Reshaping a Minibinder for a Methanoregula Response Regulator

The target is a response regulator from Methanoregula sp., or possibly one domain of it.

Target sequence: MTEKTVLIVEDEGLIALHLTETLENRRFRIIGTVHSGEMALQTLEKSQKPDLIIMDIGLTGSLDGIETARKIRQQYTIPIIFLTAYSDKNRMEKAKELSAVEYLIKPVTEEDLLTAIRNALDMPKP

The starting design is a 78-residue helical minibinder: SLREAVRRLFEEAKKNGKSPEEILEDFRRLVRENPKAKDRSDIFVYGVYFLQEYAKATGLPREDAVEMYKAMKAILNQ

Predicted structure:
């Protein structure tokens, strides 16, 4: 059985819980839910490479979502879906510099999330 | 809009110092008033995001916020 695997990078606990439950009900496998960009990088280095990363663009801590994605792109081509707040205009502008990323404005409905995931997973690999 | 209705629900709860039980009753009423499955699903999603903001703003403990999340999910299925 080849399930698509997802890494969730989200520091807001209820949102991470909701995303996990929503995707597991849709037959995705969550390889991890981490609360920081640093932990996301560590998870990728331990050779659990997901098919997709869902990441809050406005992560708190030493690495925000954009910087985390930039570091990921140094070694990986895994599609990234950013979750962004309505007013995160500056981070969205920086996101345009990254390839193979999509973004969704929070709150994200299940329908929009699944559509974005299907689009990201159908994209040609670089 | 449904998004705005849920936002106001939590803003009023914060302003008026409502208990979790009062918030959940308001949420149940909103779900009952919107019988379409898609509307209920959207109300729940908005509820998760605004509950998270509410918990952060009011200092609601994580364990209590998770219980409210579960209760809102159960209401959705009624």
């Amino acid at each position: 059985m080849t399930e698509k695997t997802v890494l969730i990078v989200e520091d807001e606990g209820l949102i991470a819980l909701h995303l996990t439950e929503t995707l597991e009900n849709r037959r995705f496998r969550i390889i991890g839910t981490v609360h920081s960009g640093e932990m996301a990088l560590q998870t990728l280095e331990k050779s659990q490479k997901p098919d997709l990363i869902i990441m809050d663009i406005g992560l708190t801590g030493s690495l925000d979502g954009i910087e985390t994605a930039r570091k990921i792109r140094q070694q990986y081509t895994i599609p990234i879906i950013f979750l962004t707040a309505y007013s995160d205009k500056n981070r969205m502008e920086k996101a345009k510099e990254l390839s193979a990323v999509e973004y969704l404005i929070k709150p994200v409905t299940e329908e929009d999330l699944l559509t974005a995931i299907r689009n990201a997973l159908d994209m040609p690999k670089p | 809009s449904l998004r705005e209705a849920v936002r106001r629900l939590f803003e009023e709860a914060k302003k008026n110092g409502k208990s979790p039980e009062e918030i959940l009753e308001d949420f149940r009423r909103l779900v009952r008033e919107n019988p379409k499955a898609k509307d209920r699903s959207d109300i729940f999603v908005y509820g998760v995001y605004f509950l998270q903001e509410y918990a952060k703003a009011t200092g609601l403990p994580r364990e209590d916020a998770v219980e409210m999340y579960k209760a809102m999910k159960a209401i959705l299925n009624q």

The site on the target combines a helix bearing Leu14, Ile15, Leu17 and His18 with a loop running from Lys106 to Thr109. Glu12, Glu21, Glu110 and Glu111 add negative charge. The binder meets this surface mainly with its third and fourth helices. All structures here are models, so every effect on binding is a prediction and not a measurement.

Q: Binder Val45, in helix 3, rests against target Thr109. What does Val45→Ala do?

A: The calculation favors it, and it becomes the running best. Ala45 only grazes the target, while binder Asp42 gains contact with target Thr109. Alanine suits a helix better than valine, whose side chain branches near the backbone, which may explain the gain.

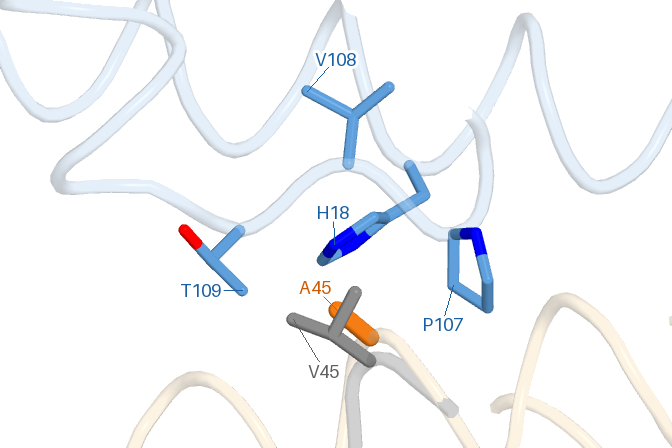
Val45→Ala beside target His18, Pro107, Val108 and Thr109, with the old side chain gray, the new one orange and target residues blue. Here and below, any dashes link polar atoms that lie close in one sampled model; a bond that most other predictions lack is treated as absent in the text.

Q: In helix 3, Phe44 touches target His18 and Tyr46 touches target Pro107. How do Phe44→Arg and Tyr46→Phe fare together?

A: The variant ranks worse than the running best. Phe46 keeps the proline contact, but Arg44 finds no steady partner. Losing the ring beside target His18 is a plausible cause, though neither change is tested alone.

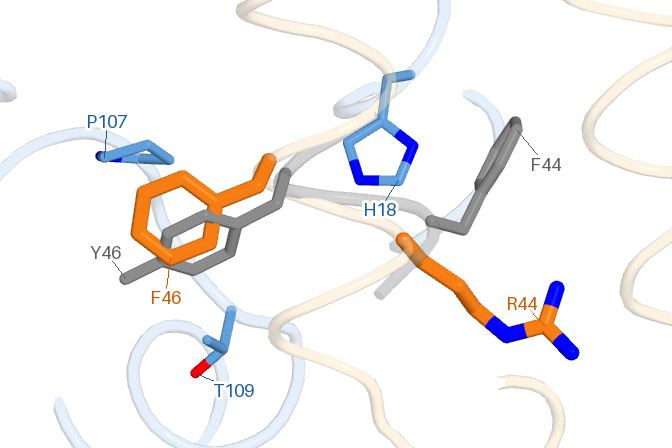
Phe44→Arg and Tyr46→Phe with target His18, Pro107 and Thr109.

Q: Ser41 in helix 3 skims target Glu110, and Ala65 in helix 4 contacts target Leu14. What about Ser41→Asp with Ala65→Asp?

A: The ranking is about level, so neither is kept. Asp65 still touches the leucine. Asp41 sits near the like charge of target Glu110, a cost perhaps offset by a new salt bridge from binder Lys38 to target Glu111.

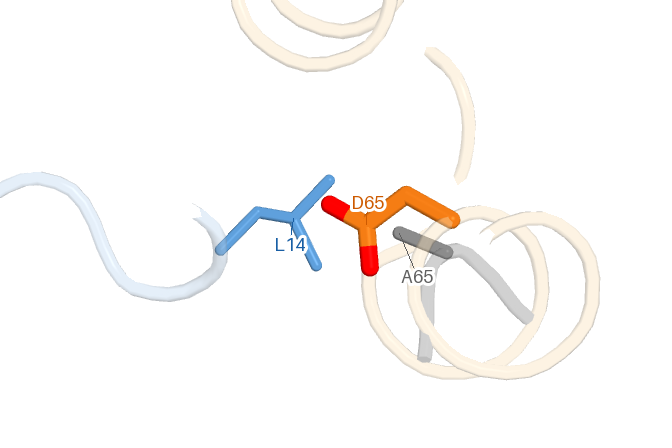
Ala65→Asp next to target Leu14.

Q: Asp42 in helix 3 leans on target Thr109. What happens with Asp42→Gln?

A: This change is disfavored. Gln42 only brushes target Thr109 and Glu111, and binder Ala65 loses target Leu14. The shorter aspartate may fit the loop better, although contacts gained elsewhere blur that explanation.

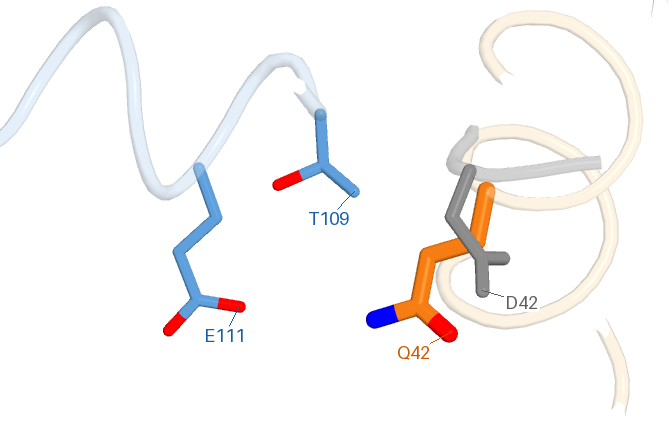
Asp42→Gln with target Thr109 and Glu111.

Q: In helix 3, Tyr49 lies against target Lys106 and Pro107. Gln52 touches target Ile15 and hydrogen-bonds to target Glu12 and the backbone of Gly13 and Leu14. How does Tyr49→Arg plus Gln52→Arg rank?

A: Far worse, and the model cannot place the binder reliably. Long, charged side chains probably substitute poorly for a ring on proline and an amide near backbone, but their separate effects are unknown.

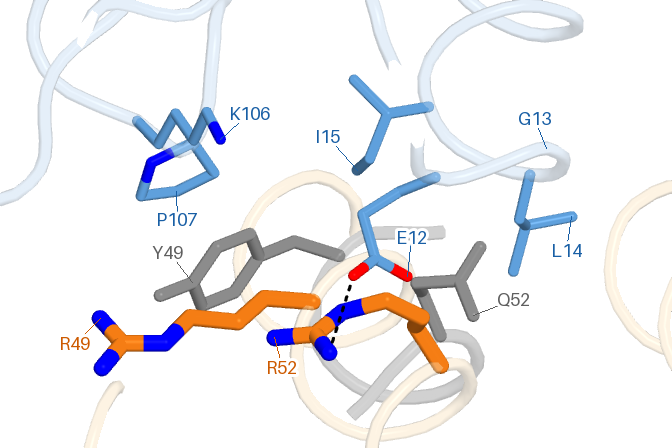
Tyr49→Arg and Gln52→Arg with target Glu12, Gly13, Leu14, Ile15, Lys106 and Pro107.

Q: Ala45 lightly touches target His18 and the Pro107 loop. What does Ala45→Phe bring?

A: The ranking hardly moves, and alanine stays. Phe45 reaches target His18, Thr22, Val108, Thr109 and Glu110, but binder Gln52 loses its backbone hydrogen bonds. There is room for bulk here, and its benefit may be cancelled further along the helix.

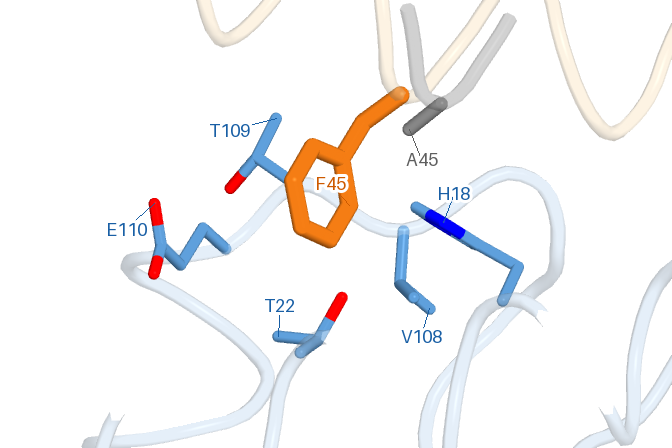
Ala45→Phe among target His18, Thr22, Val108, Thr109 and Glu110.

Q: Gln52 hydrogen-bonds around target Glu12, Gly13 and Leu14. How does Gln52→Tyr compare?

A: It ranks worse. The ring touches target Glu12 and Ile15 without those hydrogen bonds, and binder Lys56 loses its salt bridge to target Glu12. This polar corner seems to suit a compact amide.

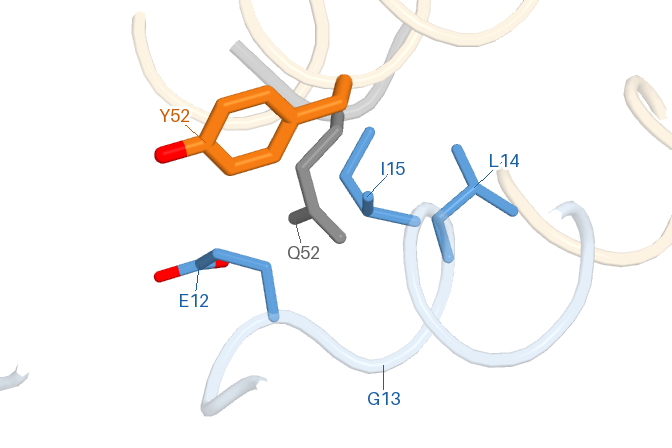
Gln52→Tyr with target Glu12, Gly13, Leu14 and Ile15.

Q: Phe44 meets target His18, and Leu51, also in helix 3, meets target Leu14. What follows from Phe44→Gln and Leu51→Ile?

A: The calculation strongly disfavors the pair. Gln44 scarcely reaches the histidine, while Ile51 keeps its leucine contact. The missing ring, isoleucine's different branching, or both could be responsible.

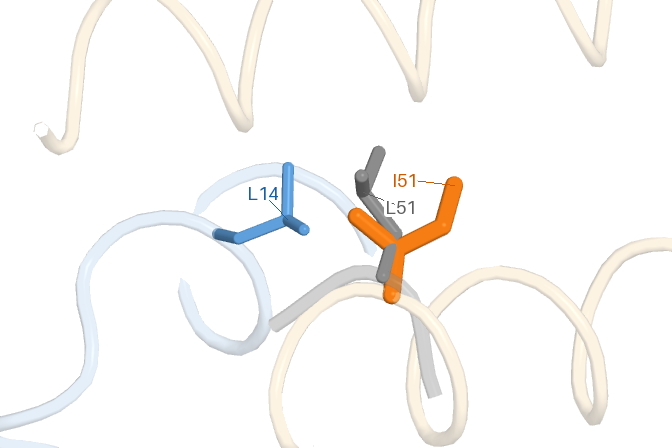
Leu51→Ile beside target Leu14.

Q: Glu4 in helix 1 has no lasting target contact, while Gln52 bonds to target Glu12 and nearby backbone. What about Glu4→Arg with Gln52→Asn?

A: The variant ranks about the same and is not kept. Arg4 also lacks a partner. Asn52 loses the backbone bonds but retains the hydrogen bond to target Glu12 and contact with Leu14 and Ile15, suggesting that these can suffice.

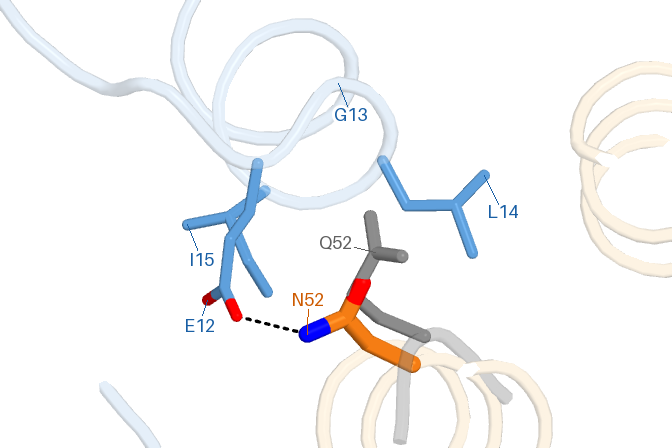
Gln52→Asn with target Glu12, Gly13, Leu14 and Ile15.

Q: Ala65 sits against target Leu14. What is the effect of Ala65→Leu?

A: The variant is disfavored. Leu65 holds the same contact, but binder Gln52 loses its bond to the backbone of target Gly13. Since the smaller aspartate appears tolerated, leucine may simply crowd this spot.

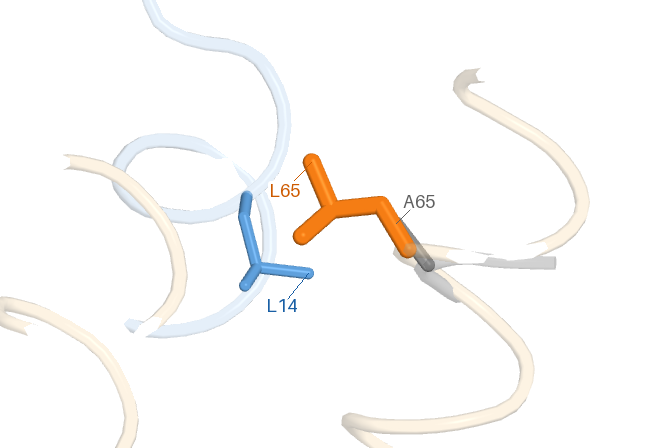
Ala65→Leu against target Leu14.

Q: Ala45 grazes the target's loop. Tyr69 in helix 4 spans target Leu17, His18 and Glu21, hydrogen-bonding to the last. How do Ala45→Ile and Tyr69→Lys fare?

A: They rank far worse. Ile45 touches target Thr109 and binder Asp42 loses it, recalling the valine arrangement. Lys69 forms a salt bridge with target Glu21 but gives up Leu17, and binder Lys73 loses its own bridge. Either change could carry the cost.

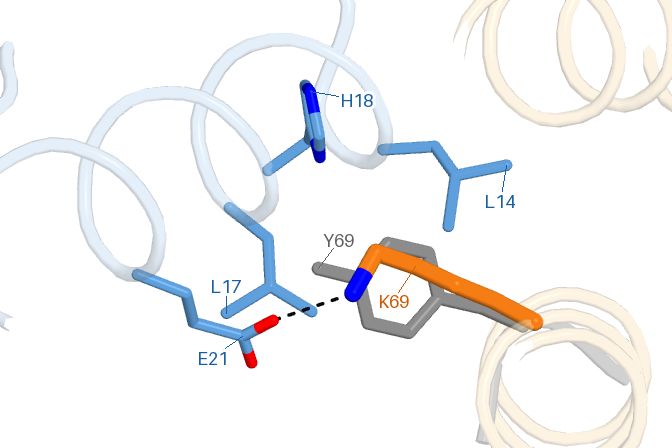
Tyr69→Lys with target Leu14, Leu17, His18 and Glu21.

Q: Leu51 nestles against target Leu14. What does Leu51→Lys do?

A: It is strongly disfavored, with no dependable bound arrangement. This lone change probably pushes a charge into a hydrophobic contact, and it may also unsettle the binder's fold.

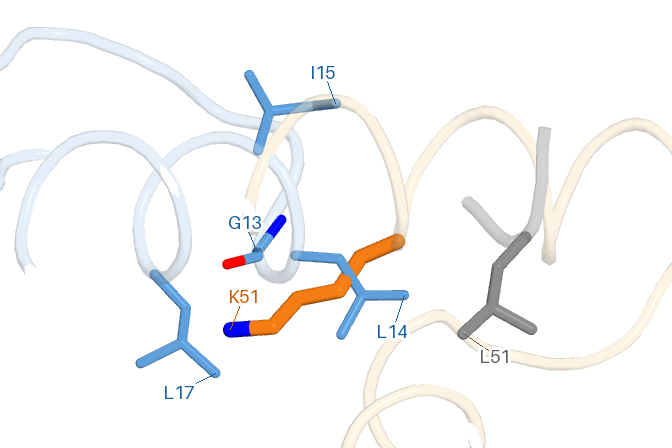
Leu51→Lys laid onto the earlier design's pose, with target Gly13, Leu14, Ile15 and Leu17.

Q: Leu51 contacts target Leu14, and Lys73 in helix 4 forms a salt bridge with target Glu21. How does Leu51→Thr with Lys73→Ile rank?

A: Much worse, and the binder's position becomes uncertain. Threonine offers less hydrophobic surface and isoleucine cannot pair with a charge, so both may contribute.

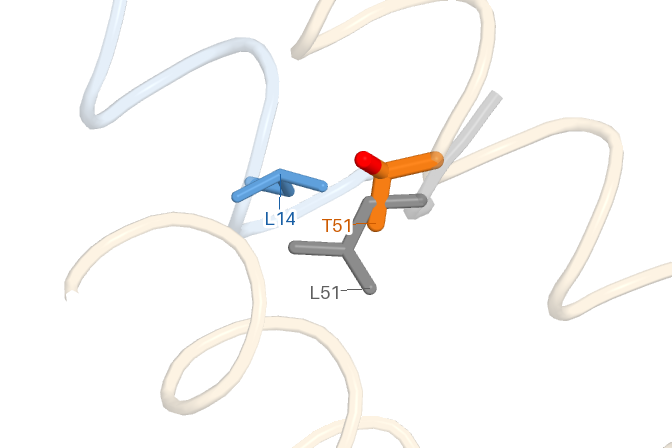
Leu51→Thr near target Leu14.

Q: Tyr49 covers target Lys106 and Pro107, while Tyr69 covers target Leu17, His18 and Glu21. What happens with Tyr49→Gly and Tyr69→His?

A: The ranking falls steeply. Gly49 makes only faint contact with the proline, and His69 touches target Leu14 and Leu17 but misses His18 and Glu21. The lost aromatic surface likely matters, as may glycine's tendency to loosen helices.

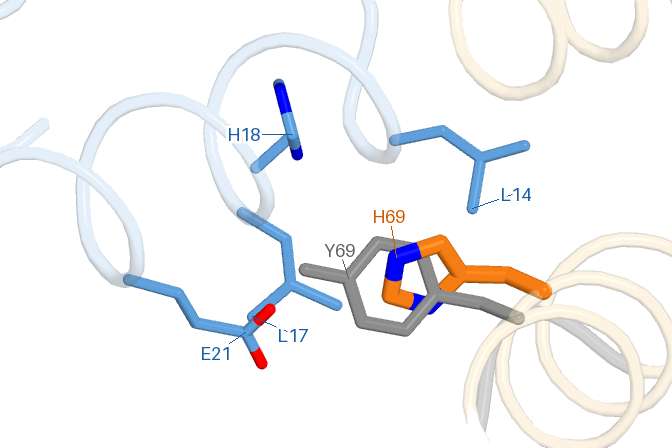
Tyr69→His with target Leu14, Leu17, His18 and Glu21.

Q: In helix 3, Ala45 skims the target's loop and Val48 touches target Leu14 and His18. What about Ala45→Arg with Val48→Lys?

A: The pair is heavily disfavored, and no trustworthy complex emerges. Both changes put long, charged side chains in the largely nonpolar middle of the interface, where shedding water is probably costly.

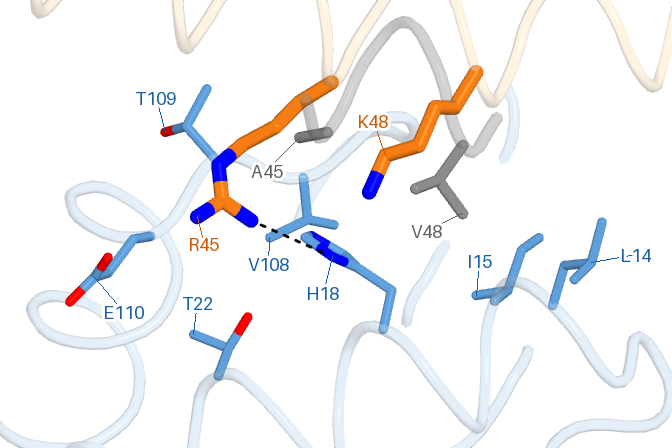
Ala45→Arg and Val48→Lys with target Leu14, Ile15, His18, Thr22, Val108, Thr109 and Glu110.

Q: Tyr69 lies along target Leu17, His18 and Glu21. How does Tyr69→Gln fare alone?

A: It ranks far worse. Gln69 turns to target Leu14 and hydrogen-bonds to its backbone, abandoning the tyrosine's partners. A new hydrogen bond apparently cannot replace the ring's broad coverage.

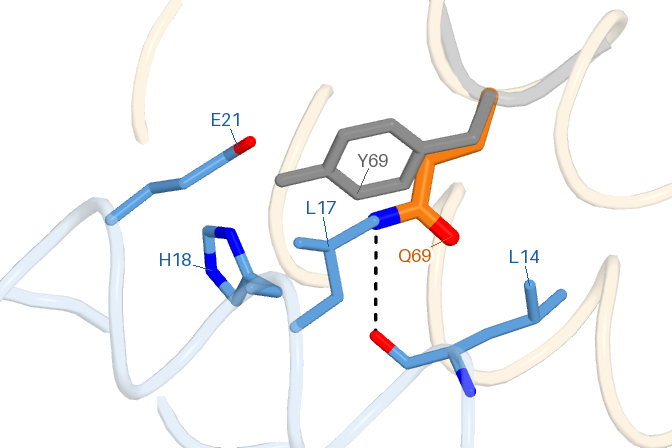
Tyr69→Gln with target Leu14, Leu17, His18 and Glu21.

Q: Arg3 in helix 1 just reaches target Thr109, and Tyr69 lines the target's helix. What do Arg3→Thr and Tyr69→Ile give?

A: A much worse ranking and no convincing placement. Isoleucine lacks tyrosine's flat face and hydroxyl, which fits the other results at this position, though the Arg3 change could also contribute.

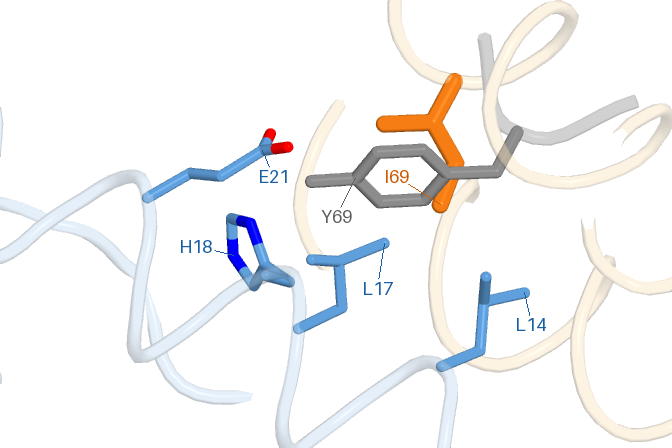
Tyr69→Ile with target Leu14, Leu17, His18 and Glu21.

Q: Val48 touches target Leu14 and His18, while Lys70 in helix 4 has no steady target partner. How do Val48→Ala and Lys70→Arg fare?

A: The calculation favors them, and both join the running best. Ala48 keeps the histidine contact, Arg70 forms a salt bridge with target Glu21, and binder Tyr69 now hydrogen-bonds to target His18 instead of Glu21. A closer fit, the new charge pair, or both may explain the gain.

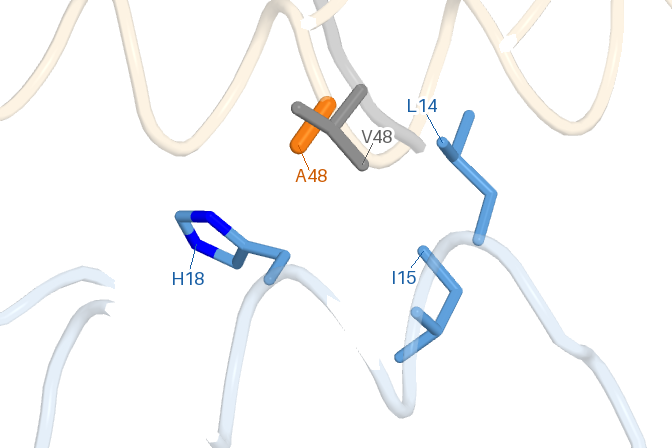
Val48→Ala with target Leu14, Ile15 and His18.

That variant is the best overall. Carrying Val45→Ala, Val48→Ala and Lys70→Arg, it ranks far better than the start, with a confidently predicted interface.

Final sequence: SLREAVRRLFEEAKKNGKSPEEILEDFRRLVRENPKAKDRSDIFAYGAYFLQEYAKATGLPREDAVEMYRAMKAILNQ

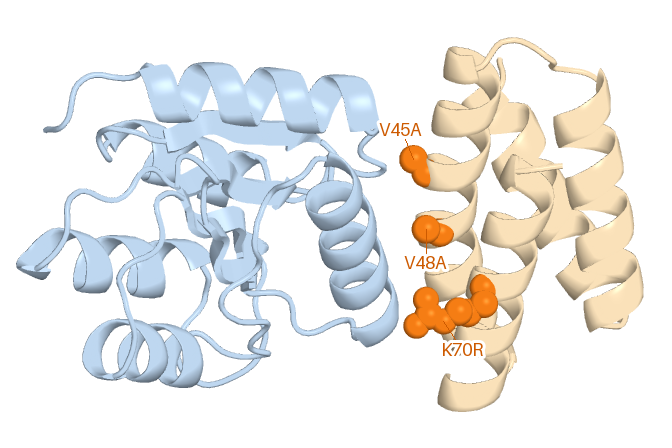
The final complex, with the target pale blue, the binder pale orange and side chains that differ from the start as orange spheres.

For this target, the predictions favor a hydrophobic center, with binder Leu51 against target Leu14 and binder Tyr69 across target Leu17 and His18. They also support rings at binder positions 44 and 49, facing target His18 and Pro107, although those are only changed in pairs. Alanine suits binder positions 45, 48 and 65, with phenylalanine tolerated at 45.

Around that center, the predictions favor an amide at binder position 52 and aspartate at 42. The best model also pairs binder Lys38 with target Glu111, binder Lys56 with target Glu12, and binder Arg70 and Lys73 with target Glu21. They argue against putting positive charge in the center, adding bulk at 52 or 65, and giving up Leu51 or Tyr69.